Q: What is the target?

A: It is a DnaJ-like chaperone protein from Gammaproteobacteria, possibly just one domain of it. The site is mostly helical, with adjoining loops, and mixes charged side chains with nonpolar patches.

Q: The target sequence is: MDQLEAMLRGAYAGQAGGTSNYSTSQQIDDAYKVLGVSSEASDQEIKRAYRKLMSENHPDKLAGRGMPESMRDMAEERTREISHAYDVIKEARSKGH

The starting binder, an antibody Fv, is: VH: QVQLKQSGPGLVAPSQSLSITCTVSGFSLTSYSVSWVRQPPGKGLEWLGVIYFLGTASYNSALKSRLTISKDNSKSQVFLKMNSLQSEDTARYYCASSRSYRNALAYWGQGTSVTVSA VL: DVLMTQSPLSLPVSLGDQASISCRSSQSLLGLFLGNRLEWYLQKPGQSPKLLIYKASNRASGVPNRFSGSGSGTDFTLKISRVEAEDLGVYYCFQSASSPETFGGGTKLEIK

Structure prediction before any mutation:
């Protein structure tokens, strides 16, 4: 829980609106929605979703298609968001959530 | 070109089961989620649940014990099954889709009118 | 469950008027990863709902620019700068920040 709160606090620092009215459980739900999985999904199902999303949005895969630099930048941002959401879920589950 | 077409019964006897099929075209169920929403006559919308792109599902907790959402990716079909129907389950039932990393319901089926009558 | 409260329940207007619809949530809809998880839908008489606005302020494809969404956290507004006959129907806000997802009770936009 302490490390989970630190991870969320760090993400909050980069976002307008601060930490007012946030709930940890809501942000964990948000992470599940980023990965497009049920909160009741197995760790194996979550990992599969993570890998599929990372593969579909990987900058190296898009770079080989002659995509504009702005689209590669958006893909990099998206994969960072996916990776952060996955880390939040892993930490939440290691602490009993 | 994206379409969600629904089929299923119009009349259902009390305590029986409801089955509705949503057939999608113009997108792949392996990249989109599909949600179910119902609307009782003259009333508002109620979210029932979602099946995500890899097959995991979440449900409205009030209905979870009676509700199953499943899909067949190869047939482009999503299924809603609800057991033990009562008169208050009379509603128009919609399927609606979104991309897996978005939750906005961008595409809607035409709806299936379901009447539960004695 | 997150309670979504819309006001007014009924909004009579004349064509060409500006319309403003409020939606308030019982808890913040601002997610760290996906932003404000608030959508607006229009259901015209006899039709399926249609997405108007996603993430509180982004117009969906094909939605005229007379529609605008604003707000963050718990207070959101949909504005129609000049109401046309095709805009009549029931407007719903929808939250996907917390499970179960919930709709507001609806606001009926109708001609005086």
């Amino acid at each position: 829980m302490d490390q989970l709160e630190a991870m969320l606090r760090g993400a909050y620092a980069g976002q307008a609106g601060g930490t007012s009215n946030y709930s940890t459980s809501q942000q964990i739900d948000d992470a599940y929605k980023v990965l497009g999985v049920s909160s009741e999904a197995s760790d194996q199902e979550i990992k599969r979703a993570y890998r599929k999303l990372m593969s579909e949005n990987h900058p190296d895969k898009l770079a080989g298609r002659g995509m504009p630099e702005s689209m590669r930048d958006m893909a990099e941002e998206r994969t960072r968001e996916i990776s952060h959401a996955y880390d939040v879920i892993k930490e939440a589950r290691s602490k009993g959530h | 070109q994206v379409q969600l077409k629904q089929s299923g019964p119009g009349l259902v006897a009390p305590s029986q089961s409801l089955s509705i099929t949503c057939t999608v075209s113009g997108f792949s169920l392996t990249s989109y989620s599909v949600s179910w929403v119902r609307q009782p006559p003259g009333k508002g919308l109620e979210w029932l649940g979602v099946i995500y792109f890899l097959g995991t599902a979440s449900y409205n907790s009030a209905l979870k014990s009676r509700l199953t959402i499943s899909k067949d990716n190869s047939k482009s079909q999503v299924f809603l099954k609800m057991n033990s129907l009562q008169s208050e389950d009379t509603a128009r039932y919609y399927c609606a889709s979104s991309r897996s990393y978005r939750n906005a319901l961008a595409y809607w089926g035409q709806g299936t009118s379901v009447t539960v009558s004695a | 469950d997150v309670l979504m409260t819309q006001s007014p329940l009924s909004l009579p207007v004349s064509l060409g008027d500006q319309a403003s619809i409020s939606c308030r949530s019982s808890q913040s809809l601002l997610g760290l990863f996906l932003g404000n998880r608030l959508e607006w839908y229009l259901q015209k008489p006899g039709q399926s709902p249609k997405l108007l606005i996603y993430k509180a302020s982004n117009r969906a494809s094909g939605v005229p620019n007379r529609f605008s969404g604003s707000g963050s956290g718990t207070d959101f507004t949909l504005k129609i700068s000049r109401v046309e006959a095709e805009d009549l129907g029931v407007y719903y806000c929808f939250q996907s920040a917390s499970s179960p997802e919930t709709f507001g009770g609806g606001t009926k936009l109708e001609i005086k």

How do they meet?

A: Heavy-chain CDR-H2 sits around target G36 to S38 and the helix bearing A49 and K52, while light-chain CDR-L1 lies along target Q26 to V34. Numbering runs sequentially along each chain. All structures and effects on binding here come from computation, not experiment.

Q: Light-chain L32 packs against target A11, Y12 and Q27, and its backbone hydrogen-bonds to Q27 and D30. After L32R, is binding more or less avid?

A: Less avid, the prediction says. Arginine reaches target L8 and Y12 and keeps the D30 bond, but light-chain Q27 and L30 lose their hydrogen bonds to the target. The longer side chain probably unsettles the loop.

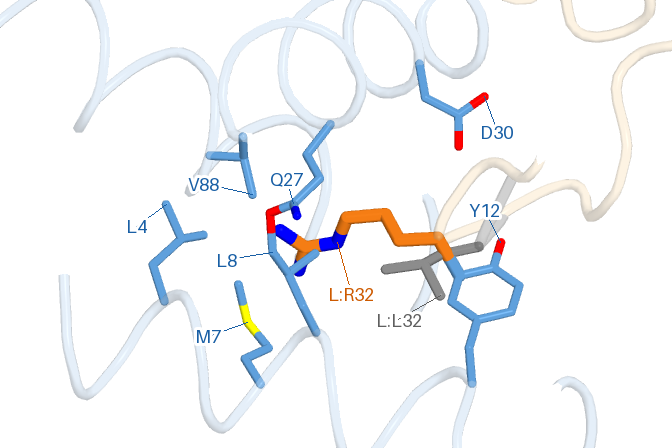
Light-chain L32R near target L8, Y12 and D30, with the old side chain gray, the new one orange and target residues blue. These views use one predicted model apiece and draw its polar contacts as dashes; the text counts only contacts that most of the models share.

Q: Heavy-chain Y52 rests on target G36, V37 and S38. How would Y52S change engagement?

A: It greatly weakens predicted engagement, and no reliable pose emerges. Serine presumably cannot replace a broad ring lying on this loop.

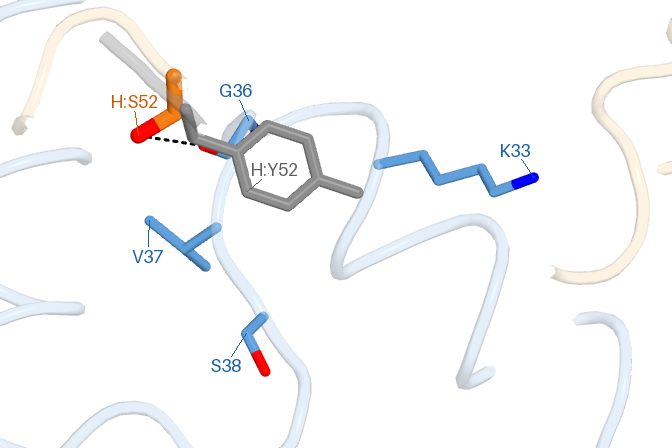
Heavy-chain Y52S beside target G36, V37 and S38.

Q: Heavy-chain T56 hydrogen-bonds to the backbone of target S38 and touches A41 and E45. Is T56Y worth pursuing?

A: No, it is predicted to bind far worse, with no trustworthy placement. Tyrosine is probably too long to put its hydroxyl where threonine's sits.

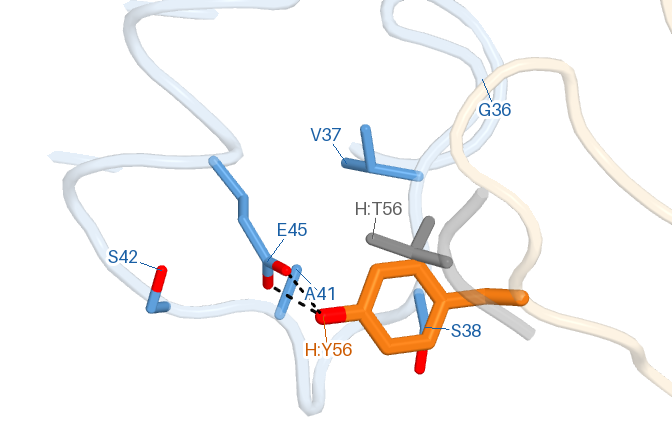
Heavy-chain T56Y with target S38, A41 and E45.

Q: Back at light-chain L32, against target A11, Y12 and Q27, does L32F compromise recognition?

A: Yes, predicted recognition suffers. The ring packs on target Y12, Y22 and Q27, but the same neighboring hydrogen bonds vanish as with arginine. That suggests a problem of size rather than charge alone.

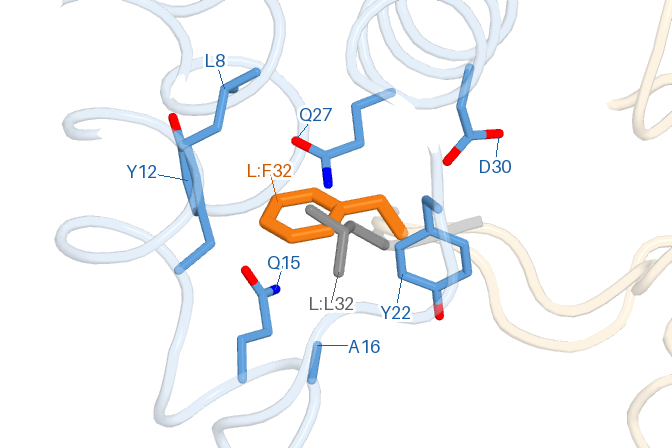
Light-chain L32F among target Y12, Y22 and Q27.

Q: Light-chain G31 only grazes target Q15, Q27 and D30. Does G31N help or hurt?

A: It hurts predicted binding badly, leaving the pose uncertain. Glycine may permit a backbone turn or close approach that a side chain obstructs.

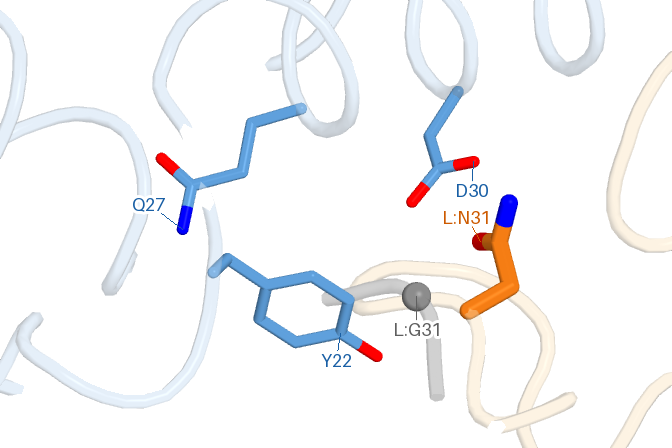
Light-chain G31N near target Y22, Q27 and D30.

Q: Heavy-chain F53 nestles against target G36, A49, K52 and L53. After F53R, is binding more or less avid?

A: Much less avid in the model, which finds no convincing pose. Arginine likely loses the ring's fit on this largely nonpolar patch, and it brings positive charge near target K52.

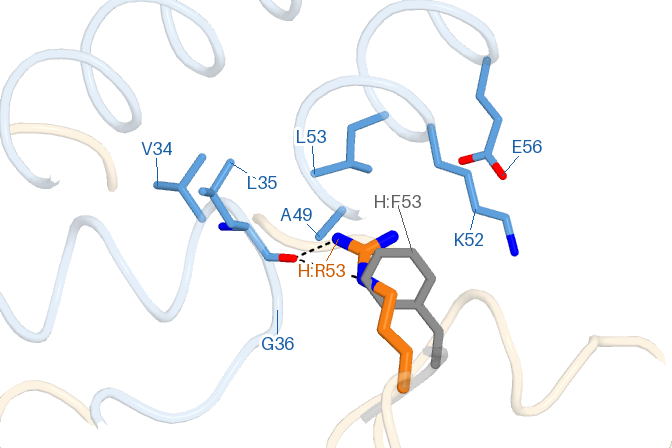
Heavy-chain F53R with target G36, A49, K52 and L53.

Q: How would heavy-chain F53W, on that same patch, change engagement?

A: It weakens predicted engagement. Tryptophan keeps the packing and adds hydrogen bonds to the backbone of target L35 and G36. However, heavy-chain L54 loses target K52 and light-chain R37 loses target K33, so the larger ring may nudge other contacts apart.

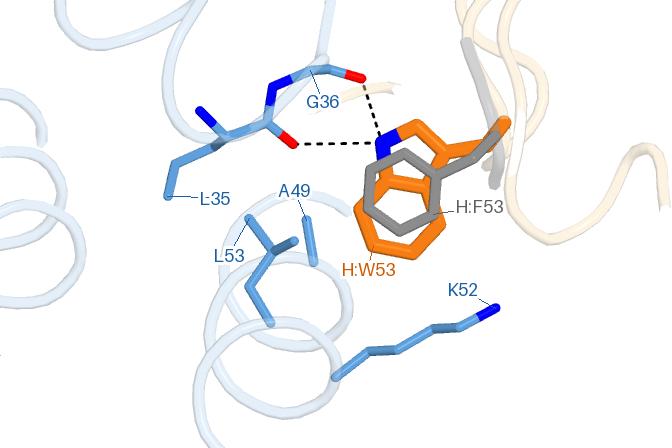
Heavy-chain F53W with target L35, G36, A49, K52 and L53.

Q: Heavy-chain L54 leans on target R48, A49 and K52. Is L54G worth pursuing?

A: Yes, it is predicted to bind better and becomes the running best. Glycine makes no lasting contact and heavy-chain Y52 loses target S38, but the backbone of heavy-chain T30 gains a hydrogen bond to target K52. Removing leucine may free that lysine or relax the CDR-H2 turn.

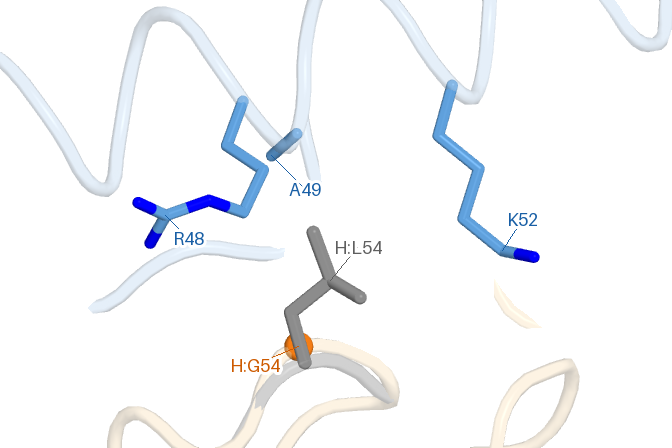
Heavy-chain L54G beside target R48, A49 and K52.

Q: With G54 carried forward, does heavy-chain F53L, at the target A49 and L53 patch, compromise recognition?

A: Yes, predicted recognition drops sharply, with no dependable pose. Taken with arginine and tryptophan, this suggests the patch needs phenylalanine's size and flat shape, beyond mere hydrophobicity.

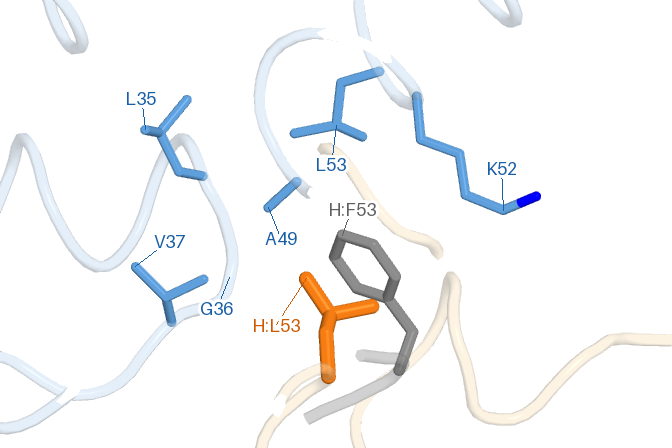
Heavy-chain F53L with target G36, A49, K52 and L53.

Q: Heavy-chain S58 hydrogen-bonds to target S38. Does S58N help or hurt?

A: Neither; predicted binding is about the same, so serine stays. Asparagine keeps the bond and also packs on target S38, so either small polar residue seems adequate.

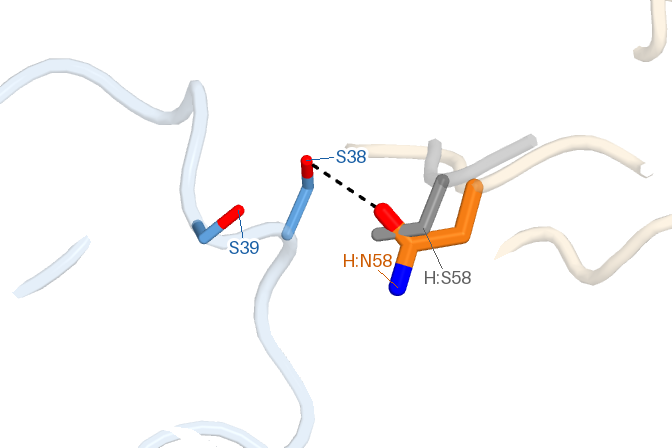
Heavy-chain S58N next to target S38 and S39.

Q: Light-chain F33 packs on target D30, A31, V34, H84 and A85, with a backbone bond to D30. After F33N, is binding more or less avid?

A: More avid, by prediction, and F33N joins heavy-chain L54G in the running best. Asparagine hydrogen-bonds to target E81. Light-chain L32 leaves target L8, Y12 and Q15 and takes over A31, H84 and A85. The loop apparently gains a polar contact while leucine covers much of the ring's former patch.

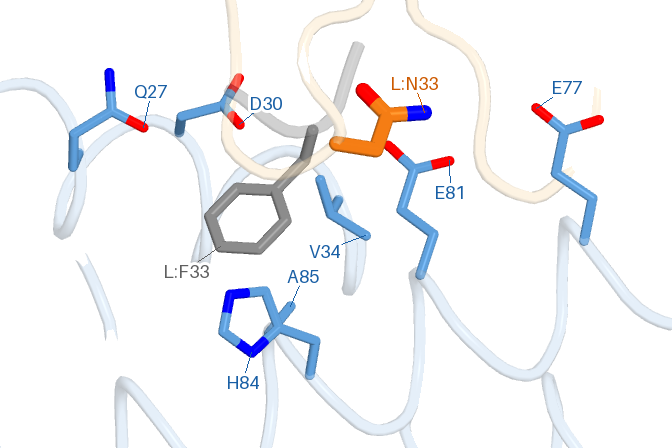
Light-chain F33N with target D30, V34, E81, H84 and A85.

Q: Light-chain G31 now brushes target Y22, Q27 and D30. How would G31L change engagement?

A: It severely weakens predicted engagement, and no credible pose results. Polar and nonpolar replacements both fare poorly, which points to a need for glycine's smallness or flexibility.

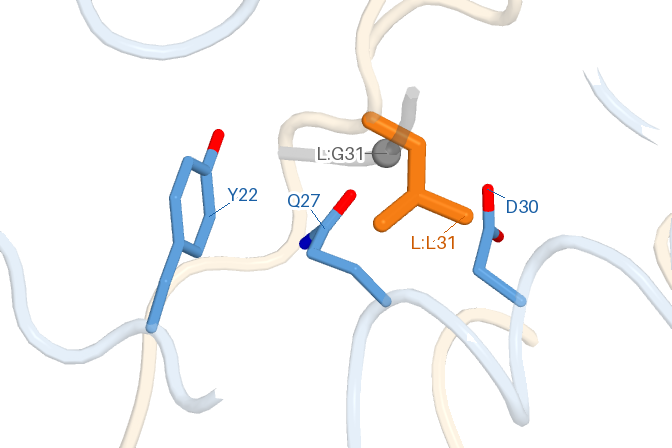
Light-chain G31L overlaid on the running best's pose, near target Y22, Q27 and D30.

Q: Light-chain L30 packs on target Q15, and its backbone bonds to target Q27. Is L30D worth pursuing?

A: No, predicted binding is far worse. Aspartate finds no stable contact and the pose shifts, costing even heavy-chain contacts with target E45, A49 and E56. A nonpolar side chain here may help seat the whole binder.

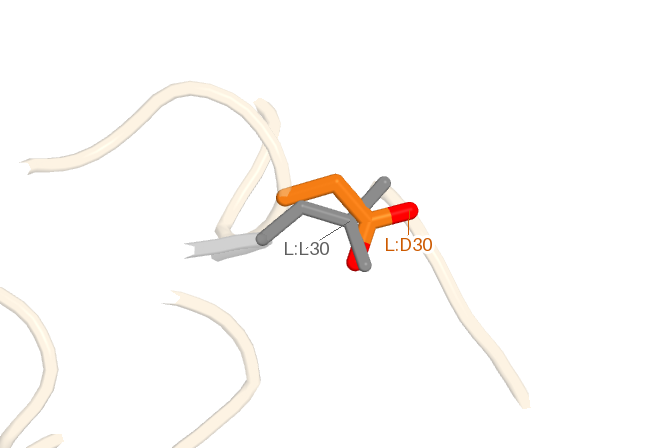
Light-chain L30D in an overlay, with no target residue near enough to draw.

Q: Light-chain L34 now touches target A11. Does L34Y compromise recognition?

A: Yes, predicted recognition declines. Tyrosine only skims target Q15, D30 and V34. Contacts with target Y12 and K33 return elsewhere, but light-chain N33 and R37 both lose target E81. The bulkier ring probably disturbs the loop's new arrangement.

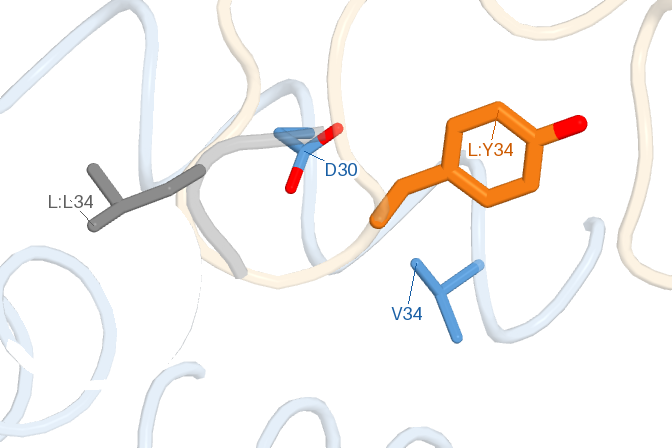
Light-chain L34Y in an overlay, with target D30 and V34.

Q: Heavy-chain Y52 still covers target G36 and V37. Does Y52R help or hurt?

A: It hurts predicted binding greatly, with no well-defined pose. Neither short serine nor long arginine substitutes, so the ring itself probably matters.

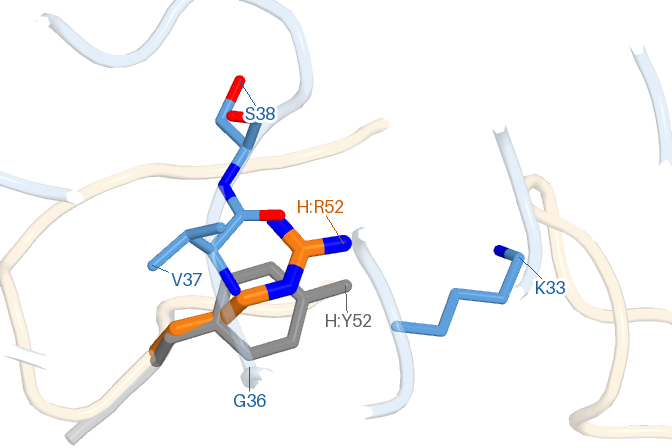
Heavy-chain Y52R overlaid on the running best's pose, beside target K33, G36, V37 and S38.

Q: Returning to light-chain L30, on target Q15 and Q27, is binding more or less avid after L30M?

A: Apparently neither; predicted binding barely changes, and leucine stays. Methionine packs on target Y12 and keeps the backbone bond to Q27, consistent with a need for nonpolar bulk.

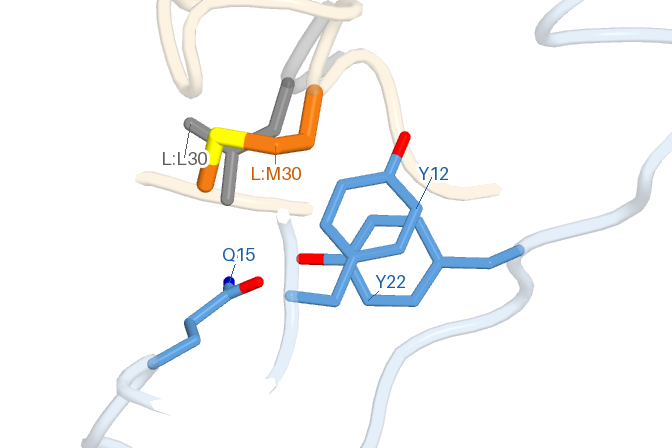
Light-chain L30M near target Y12, Q15 and Y22.

Q: How would light-chain L30S, replacing the same leucine, change engagement?

A: It strongly weakens predicted engagement. Serine scarcely reaches target Y22, and light-chain L32, N33 and L34 lose contacts with target Q27, E81 and A11, respectively. Since serine is uncharged, missing nonpolar bulk could explain both this result and aspartate's.

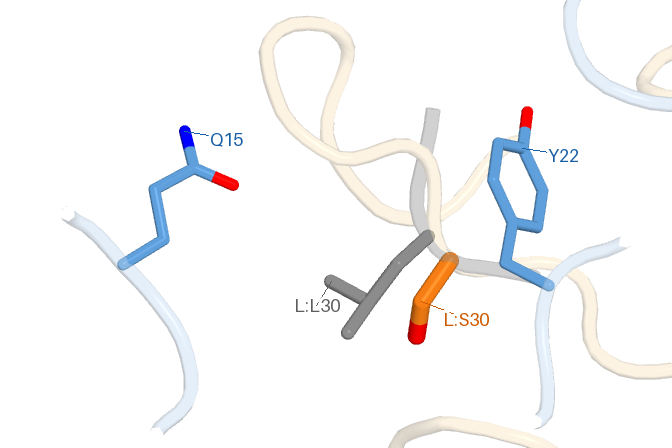
Light-chain L30S near target Q15 and Y22.

Q: Light-chain Q27 hydrogen-bonds to target Q26. Is Q27D worth pursuing?

A: No, it is expected to bind much worse. Aspartate holds no steady contact, the pose moves, and light-chain L34 and S98 lose target A11 and Q26, respectively. Its shorter reach and inability to donate a side-chain hydrogen bond may be responsible.

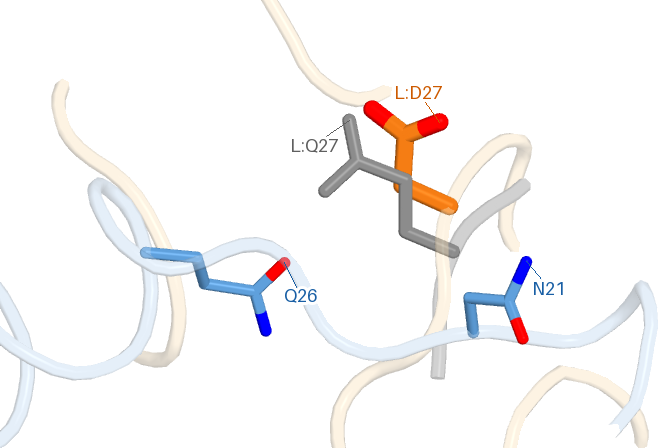
Light-chain Q27D near target N21 and Q26.

Q: Which design comes out best?

A: The one with heavy-chain L54G and light-chain F33N. It is predicted to bind better than the start, with moderate confidence in its modelled interface.

Its sequence is: VH: QVQLKQSGPGLVAPSQSLSITCTVSGFSLTSYSVSWVRQPPGKGLEWLGVIYFGGTASYNSALKSRLTISKDNSKSQVFLKMNSLQSEDTARYYCASSRSYRNALAYWGQGTSVTVSA VL: DVLMTQSPLSLPVSLGDQASISCRSSQSLLGLNLGNRLEWYLQKPGQSPKLLIYKASNRASGVPNRFSGSGSGTDFTLKISRVEAEDLGVYYCFQSASSPETFGGGTKLEIK

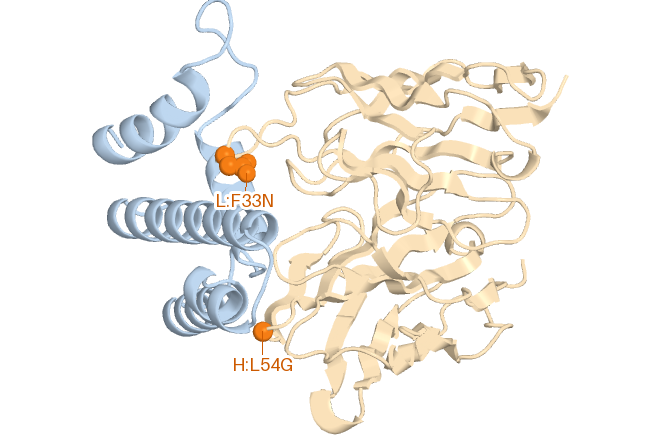
The final complex, with the target pale blue, the binder pale orange and the mutated positions as orange spheres.

Q: What does this target want from a binder?

A: On the heavy chain, the predictions favor tyrosine at 52 over target G36 and V37, phenylalanine at 53 against target A49, K52 and L53, and threonine at 56 bonding to target S38. Glycine is preferred to leucine at 54, and 58 accepts serine or asparagine.

On the light chain, they favor glutamine at 27 for target Q26, leucine or methionine at 30, glycine at 31, leucine at 32 and 34, and asparagine at 33 for target E81. Salt bridges, untested by mutation, link heavy-chain K64 to target E40, light-chain R37 to target D30 and E81, and light-chain E101 to target K33.

The predictions argue against replacing either CDR-H2 ring, adding bulk at heavy-chain 56 or light-chain 31, 32 and 34, and putting short polar residues at light-chain 30 or aspartate at light-chain 27. Both predicted gains come from smaller side chains whose neighbors then make new contacts.